Substitutions in a minibinder designed against probable glycine cleavage system H protein

The target was probable glycine cleavage system H protein, with the sequence: MIEVGEYKVKEGLYYTKEHEWAQVLEDGTVLVGITDYAQKELGDIAYVELPEVGKEVKKGEVLCEVESVKAVSEVYAPVSGEVIEVNEELSDSPEKINEDPYGAWIAKIKPNNLEEELKELMDAEKYAEFLKSL

The starting design was an 82-residue minibinder: SRILRETRAMVLARLRRRVKRFKKKLAKLRAEAAKNPKLLKDKKWLAKFWKQVRKFRKAMRKYRKAARKIKAENRKKALAEQ

A model of the two together, with the target as the first chain:
Amino acid sequence: MIEVGEYKVKEGLYYTKEHEWAQVLEDGTVLVGITDYAQKELGDIAYVELPEVGKEVKKGEVLCEVESVKAVSEVYAPVSGEVIEVNEELSDSPEKINEDPYGAWIAKIKPNNLEEELKELMDAEKYAEFLKSL
Amino acid sequence: SRILRETRAMVLARLRRRVKRFKKKLAKLRAEAAKNPKLLKDKKWLAKFWKQVRKFRKAMRKYRKAARKIKAENRKKALAEQ
């Protein structure tokens, strides 16, 4: 875990400038969540509007929304593909995003352009440097 | 009998409308707090906000359950037609 002030950055993940993380699994599917920075900036999460299974997204399109007591934030897809699974636990327990943002995945995507799109994402070290510049 | 056979599409639409109503209520509460940030620490306001959140979560859970059931039946029907 890399630390930037109070913010934690998990190693082994890919990151967007919009504060999403992507975990590439052994089967080539991708888990998506929001970073420790994002959840701290949002505050207490009230609910997650989970995407529908079967939704097709392109990288950079809105995947879903996360809403806190004080703000609404779009979650942008870090990679293009089809949503094949969602974390239903977050329907009733969205505070798990606050408690463990890197364990509280939101959606699983079956990617269709992974190798090329990963090149556009930051690794943990680059994301940590990005956070220092904010 | 038609009285006993509200279609799954009609049920899903009704549940979607409930979700939208609660979402509008939450948006109004957030707008109040945006104009008066002290509300984010107001015990009565927070109780009202979280009560609406619980109602919204329940409505969303019912909607998602109904939607999944329809998708599962459609998939089963499509497979039977192959």

All structures were predicted, and each effect was computed by comparing modelled interfaces rather than measured.

The first variant combined the binder substitutions R30M and M60S, and the modelled interface deteriorated sharply. In the binder's first helix, Arg30 had formed a salt bridge with target Glu67, hydrogen-bonded to the backbone of target Ser68 and rested against target Val72. Met60, in the binder's third helix, had no consistent contact. The variant could not be placed reliably on the target. Methionine lacks the charge and hydrogen-bond donors of arginine, a plausible cause, although M60S may have contributed. The starting sequence remained the working design.

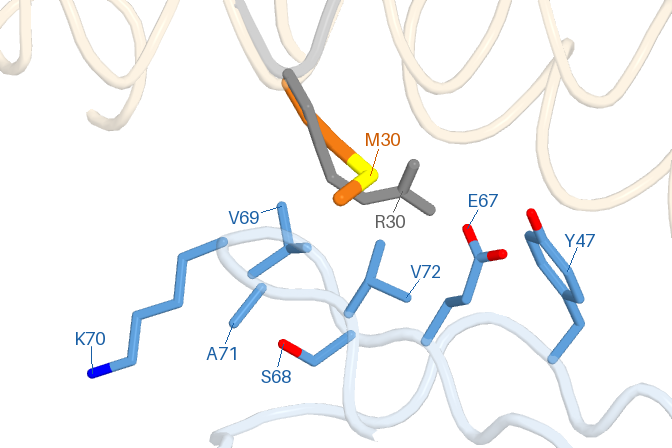
R30M near target Tyr47 and Glu67 to Val72, with the old side chain in gray, the new one in orange and target residues in blue. Throughout, dashed lines are the polar contacts of just the one model drawn; the discussion ignores those that don't recur across predictions.

K23Y with W45M was predicted to destabilize the complex severely. Binder Lys23, in the first helix, had made salt bridges with target Glu49 and Glu65, while binder Trp45, in the third, lay against target Val69. No dependable binding mode emerged for the variant. Tyrosine cannot balance two carboxylates, and methionine offers less nonpolar surface than tryptophan, so either change could have been responsible.

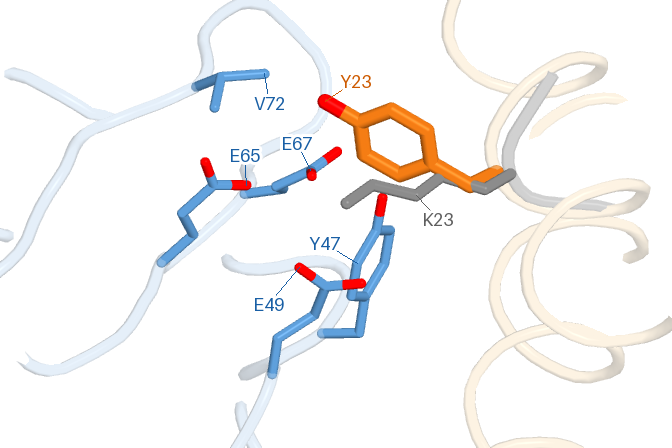
K23Y beside target Tyr47, Glu49, Glu65, Glu67 and Val72.

With Q52V and A59S, the modelled interface improved. Neither third-helix position engaged the target consistently before or after the change. Elsewhere, binder Leu40 gained a contact with target Val69, and binder Lys71 lost a hydrogen bond to the backbone of target Val53. These shifts did not clearly explain the gain, which could not be assigned to either substitution alone. Both were carried into the working design.

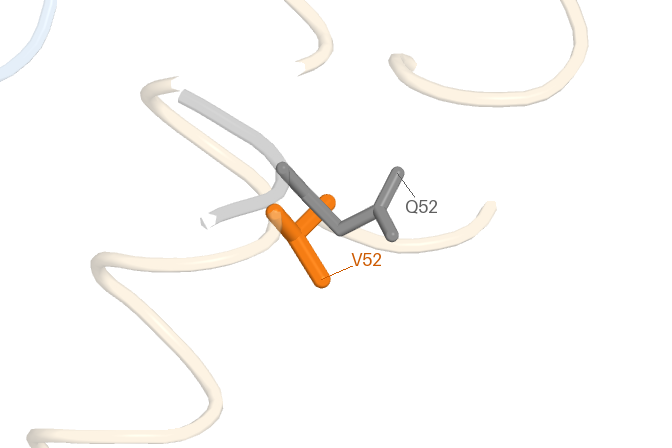
Q52V, with no target residue near enough to be drawn.

The pair L40G and L46F was predicted to be highly damaging. Leu40, in the binder's second helix, had covered target loop residues Val69 and Lys70, whereas Leu46, in its third helix, only grazed target Val69. The variant's position on the target was too uncertain for new contacts to be read. Glycine may have removed useful packing, or the larger phenylalanine may have crowded its surroundings. Neither was kept.

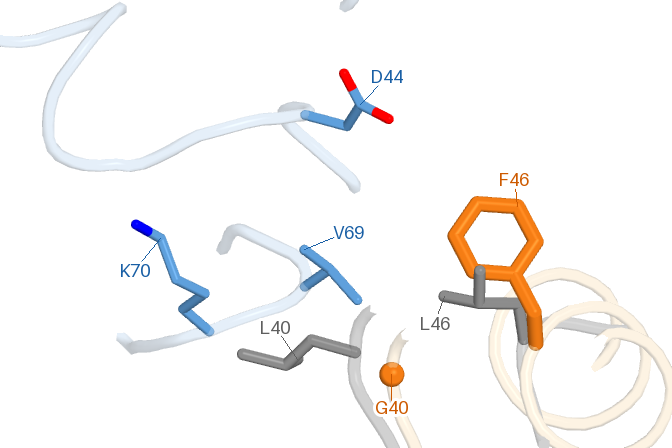
L40G and L46F with target Asp44, Val69 and Lys70.

When R16K and R30K were introduced into the first helix, the modelled interface deteriorated greatly. Binder Arg16 had no regular partner, but binder Arg30 had paired with target Glu67, hydrogen-bonded to the target's Ser68 backbone and lain along its Lys70 and Ala71. No reliable arrangement of the complex was found, and the pair was dropped. Because both substitutions preserved positive charge, the result suggested that the shape and hydrogen bonding of arginine mattered, most plausibly at position 30.

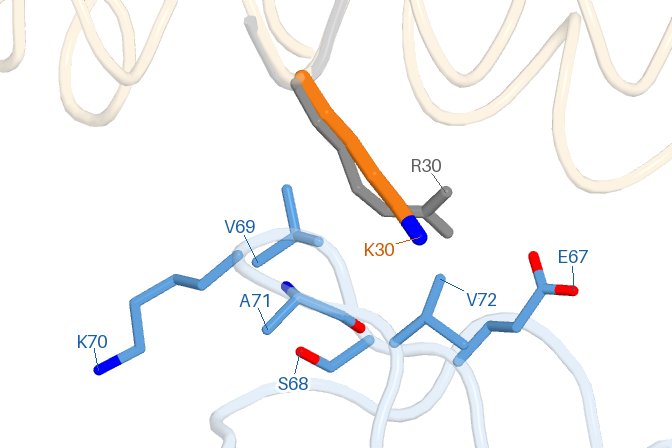
R30K alongside the target segment from Glu67 to Val72.

F49S together with M60R was predicted to destabilize the complex strongly. In the working design, binder Phe49 sat against target Ala46 and Val69, and binder Met60 now touched target Tyr47. The variant had no well-defined placement and was discarded. Both changes put polar groups where the third helix had offered nonpolar packing, which probably suited this surface poorly, though their effects could not be separated.

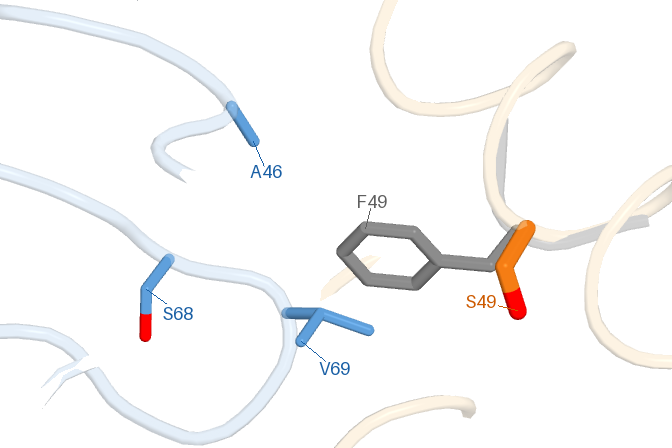
F49S with target Ala46, Ser68 and Val69.

The single substitution L15K was predicted to be damaging. Neither leucine nor lysine at this first-helix position made a lasting target contact. Binder Leu26 gained packing against target Tyr47, while binder Trp45 lost its contact with target Val69. The effect may therefore have been indirect, through a shift in how the helices met the target. Leucine was retained.

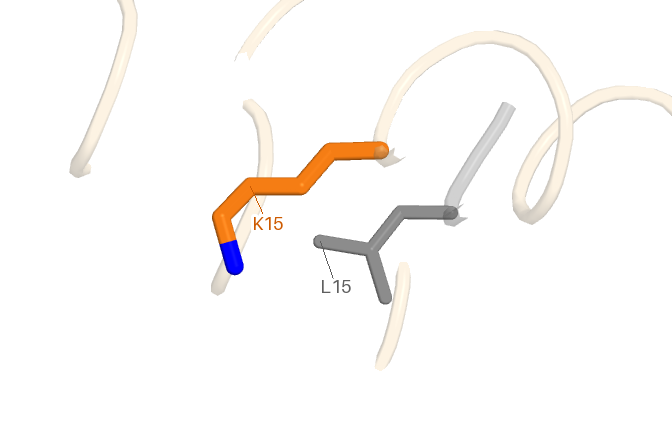
L15K, with no target residue within drawing range.

With F56N, in the third helix, the modelled interface deteriorated. Binder Phe56 had packed against Tyr47 on a target strand, and asparagine scarcely reached that ring. As the only change in the variant, it suggested that a small polar amide could not replace a broad aromatic surface here. Phenylalanine stayed in the working design.

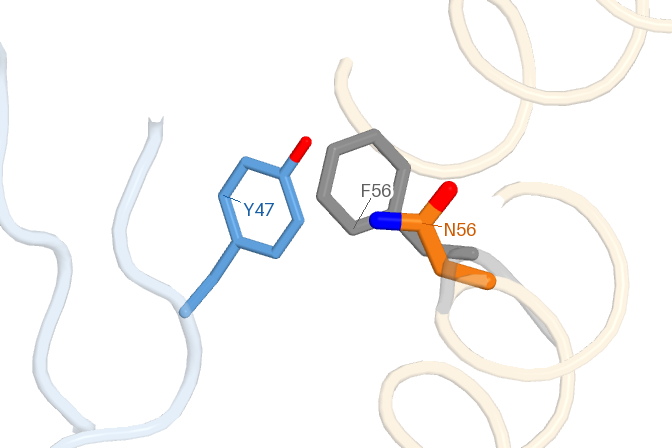
F56N next to target Tyr47.

A9K left the modelled interface essentially unchanged. This first-helix position had no persistent target contact with either side chain. A salt bridge appeared between binder Lys71 and target Glu52 but brought no evident net benefit, and the substitution was not adopted.

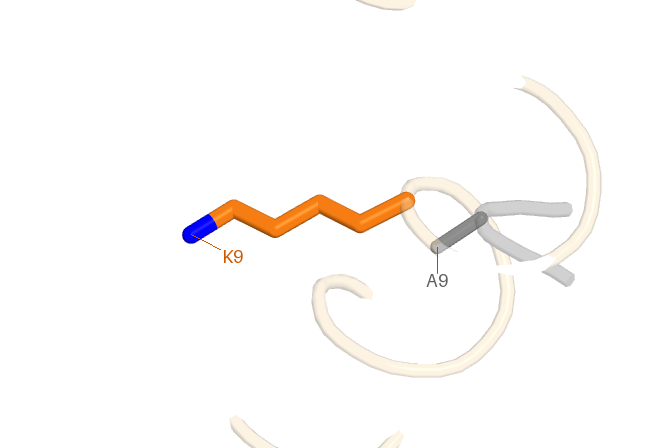
A9K, with no target residue close enough to show.

L12G, also in the first helix, was predicted to stabilize the complex. Neither leucine nor glycine engaged the target steadily, but contacts changed elsewhere. Binder Phe22 came against target Tyr47, binder Trp50 reached target Val69, and binder Arg64 formed a salt bridge with target Asp92, while binder Leu40 lost contact with target Val69. Glycine usually disfavors helices, but removing the leucine side chain may have let the binder settle differently on the target. L12G joined the working design.

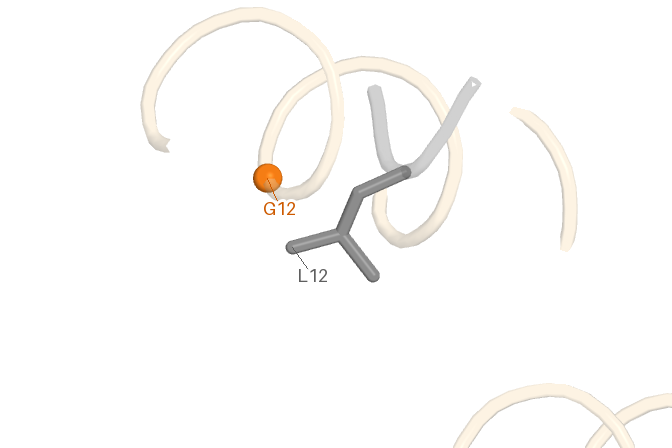
L12G, with no target residue near enough to appear.

A9K was then tested in the Gly12 background and was predicted to be tolerated, without benefit. Position 9 again had no steady partner, and this time no contacts changed elsewhere. Added positive charge evidently offered little when it faced no acidic target residue, and alanine was kept.

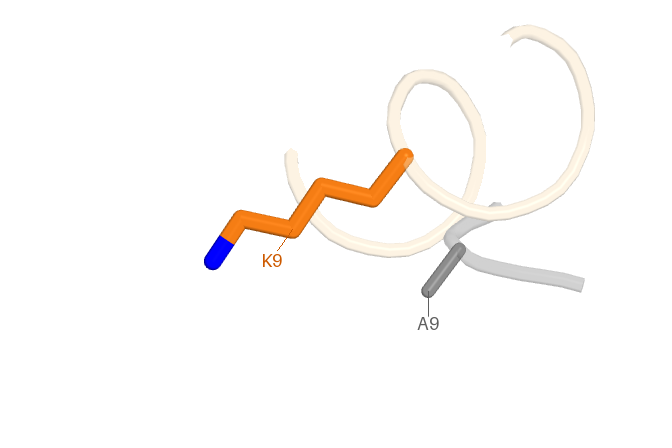
A9K, with no target residue in range of the close-up.

The third-helix substitution K71Y made no appreciable difference to the modelled interface. Although binder Lys71 had contacted target Glu52 and Val53 in the starting design, it had no consistent partner in the working design, and tyrosine found none. The position appeared to contribute little at this stage, and the change was not carried forward.

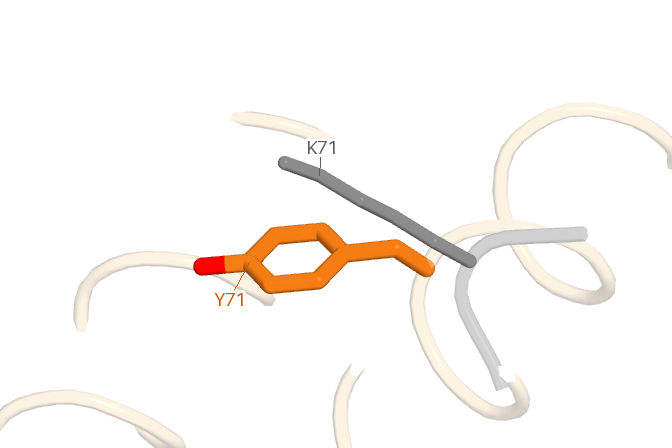
K71Y, with no target residue close enough to be drawn.

K23E combined with F56L was predicted to be severely damaging. Binder Lys23 had bridged target Glu49 and Glu65 and touched target Glu67, while binder Phe56 lay against target Tyr47. The variant could not be positioned with any certainty and was set aside. A glutamate facing three acidic residues would be expected to replace attraction with repulsion, although loss of the aromatic ring at position 56 may also have counted.

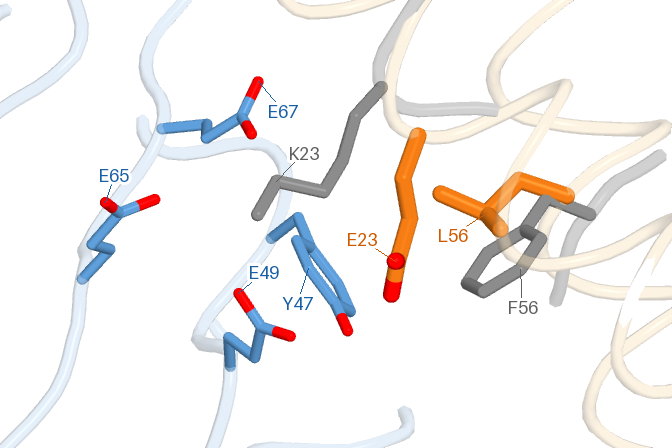
K23E and F56L with target Tyr47, Glu49, Glu65 and Glu67.

R57W, in the third helix, was predicted to destabilize the complex. Binder Arg57 had hydrogen-bonded to the backbone of target Ala46 and leaned on target Pro94. Tryptophan kept both interactions and added packing against target Ala46 and Asp92. Binder Met60 also reached target Ser91, and binder Arg64 gained packing and a backbone hydrogen bond at target Glu88. However, the salt bridge from binder Arg61 to target Asp92 disappeared. A bulky neutral ring beside that carboxylate may have cost more than the added contacts returned, and arginine was retained.

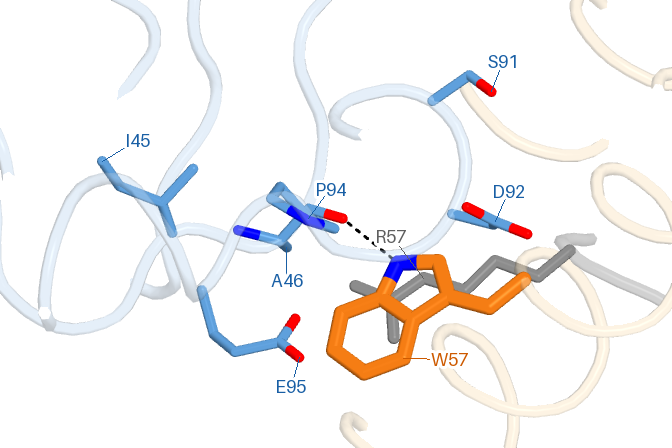
R57W among target Ile45, Ala46, Ser91, Asp92, Pro94 and Glu95.

With F49M alone, the modelled interface deteriorated markedly. Binder Phe49 had spanned target Ala46 and Val69, whereas methionine touched only Val69. Binder Leu40, Trp45 and Trp50 also lost their respective contacts with target Lys70, Val69 and Ala46. A new hydrogen bond from binder Arg57 to the backbone of target Ile45 and a contact between binder Arg64 and target Ser91 did not compensate. The rigid ring appeared to organize the surrounding packing in a way that a flexible hydrophobic chain could not, consistent with the earlier variant containing F49S. Phe49 was kept.

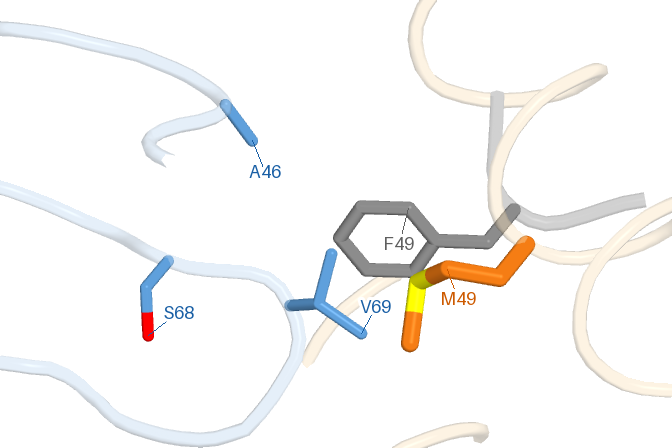
F49M beside target Ala46, Ser68 and Val69.

The third-helix pair V53M and F56E was predicted to be damaging. Binder Val53 had touched only target Ala46, and methionine extended this to target Tyr47 and Glu67. Glutamate at binder position 56, however, gave up the packing against target Tyr47 and brought a negative charge close to target Glu67. Among other shifts, target Tyr47 lost binder Phe22 but gained binder Arg57 and Met60. Charge repulsion and lost aromatic packing probably outweighed the additions, leaving the effect of V53M itself unknown. Neither change was adopted.

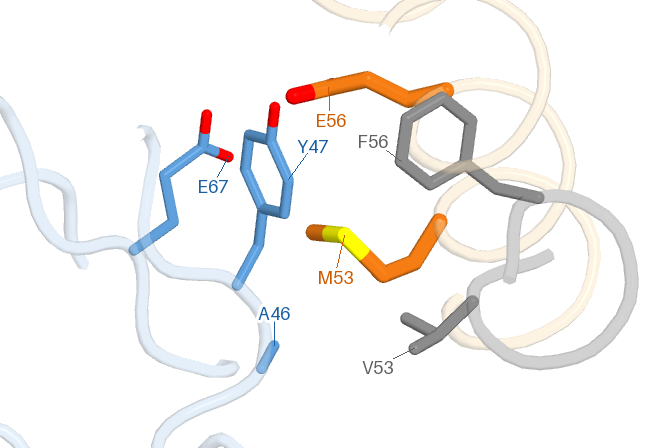
V53M and F56E with target Ala46, Tyr47 and Glu67.

R17K with R30K was predicted to destabilize the complex greatly. Binder position 17 had no steady contact in either form. Binder Lys30 preserved the salt bridge to target Glu67 and the hydrogen bond to the target's Ser68 backbone, and added one to its Ala71 backbone. It lost, however, the packing that arginine had made against target Glu67, Val69, Lys70 and Ala71. Other rearrangements included the separation of binder Phe22 from target Tyr47 and of binder Lys23 from target Glu65. The flat guanidinium group probably fitted this loop better than an amine, although R30K was never tested alone. Both arginines were retained.

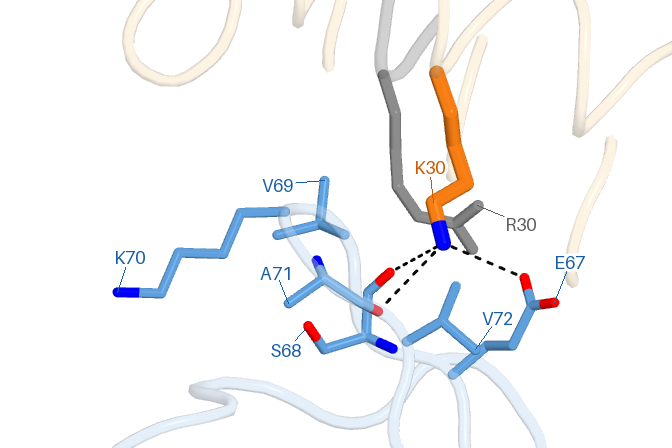
R30K with target Glu67, Ser68, Val69, Lys70, Ala71 and Val72.

E32A was predicted to be tolerated, leaving the interface about as it was. Neither glutamate nor alanine at this first-helix position held a target contact, so the charge removed was apparently unimportant to the interaction. The working design was not changed.

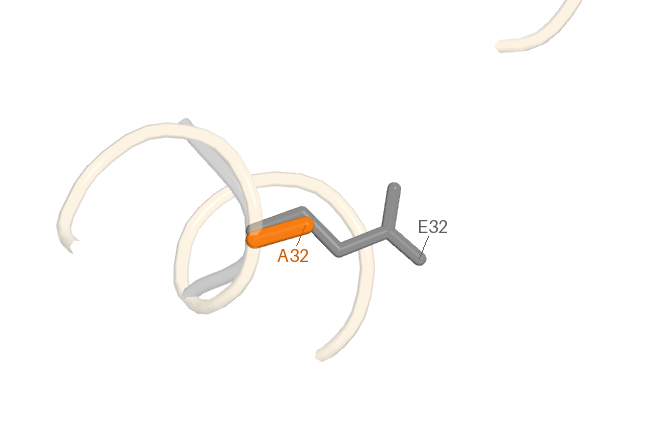
E32A, with no target residue near enough to show.

Y63F was predicted to be advantageous. The substitution removed a hydroxyl group from a third-helix residue that had no consistent target contact before or after. No contacts changed elsewhere, so they offered no explanation for the gain. Y63F was carried forward.

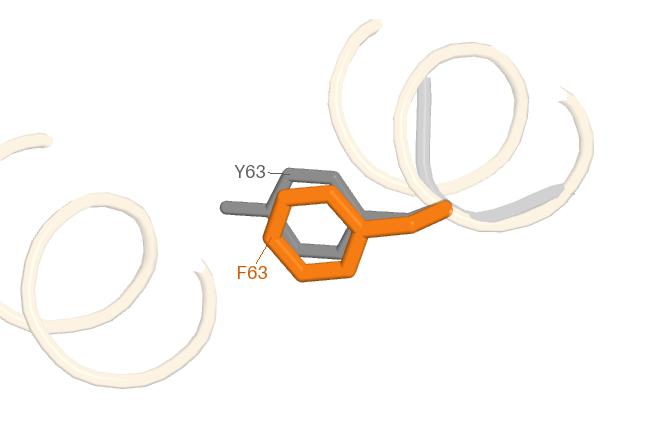
Y63F, with no target residue within drawing distance.

The best design overall contained L12G, Q52V, A59S and Y63F. Its interface was predicted with confidence and was much improved over that of the starting design. Its sequence was: SRILRETRAMVGARLRRRVKRFKKKLAKLRAEAAKNPKLLKDKKWLAKFWKVVRKFRKSMRKFRKAARKIKAENRKKALAEQ

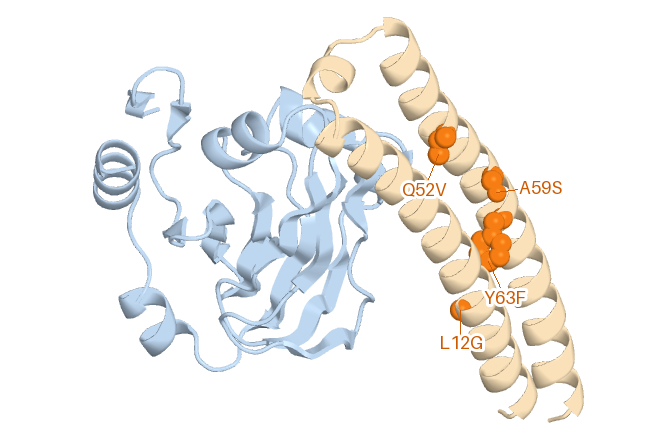
The whole final complex, with the target in pale blue, the binder in pale orange and side chains that differ from the start as orange spheres.

Taken together, the predictions favored a binder that covered target Ala46, Tyr47 and Val69 with nonpolar, largely aromatic side chains. Single substitutions supported phenylalanine at binder positions 49 and 56 most directly, and binder Val19, Phe22, Trp45, Trp50 and Val53 completed that surface, with Leu40 against target Lys70. Around it, the predictions favored basic binder residues: Lys23 facing target Glu49 and Glu65, Arg30 along target Glu67 to Ala71, and Arg57 at the backbone of target Ala46. Binder Arg61 and Arg64 paired with target Asp92 but were never substituted, and the evidence for positions 23 and 30 came only from paired changes.

The predictions disfavored variants that placed acidic groups near the target's glutamates, replaced the central rings with polar or flexible side chains, or exchanged Arg30 even for lysine. Extra contacts alone did not ensure improvement. All retained substitutions lay at positions without steady target contact, so the predictions favored preserving the contact residues and varying the supporting helices, with the caution from L15K that such changes could also be damaging.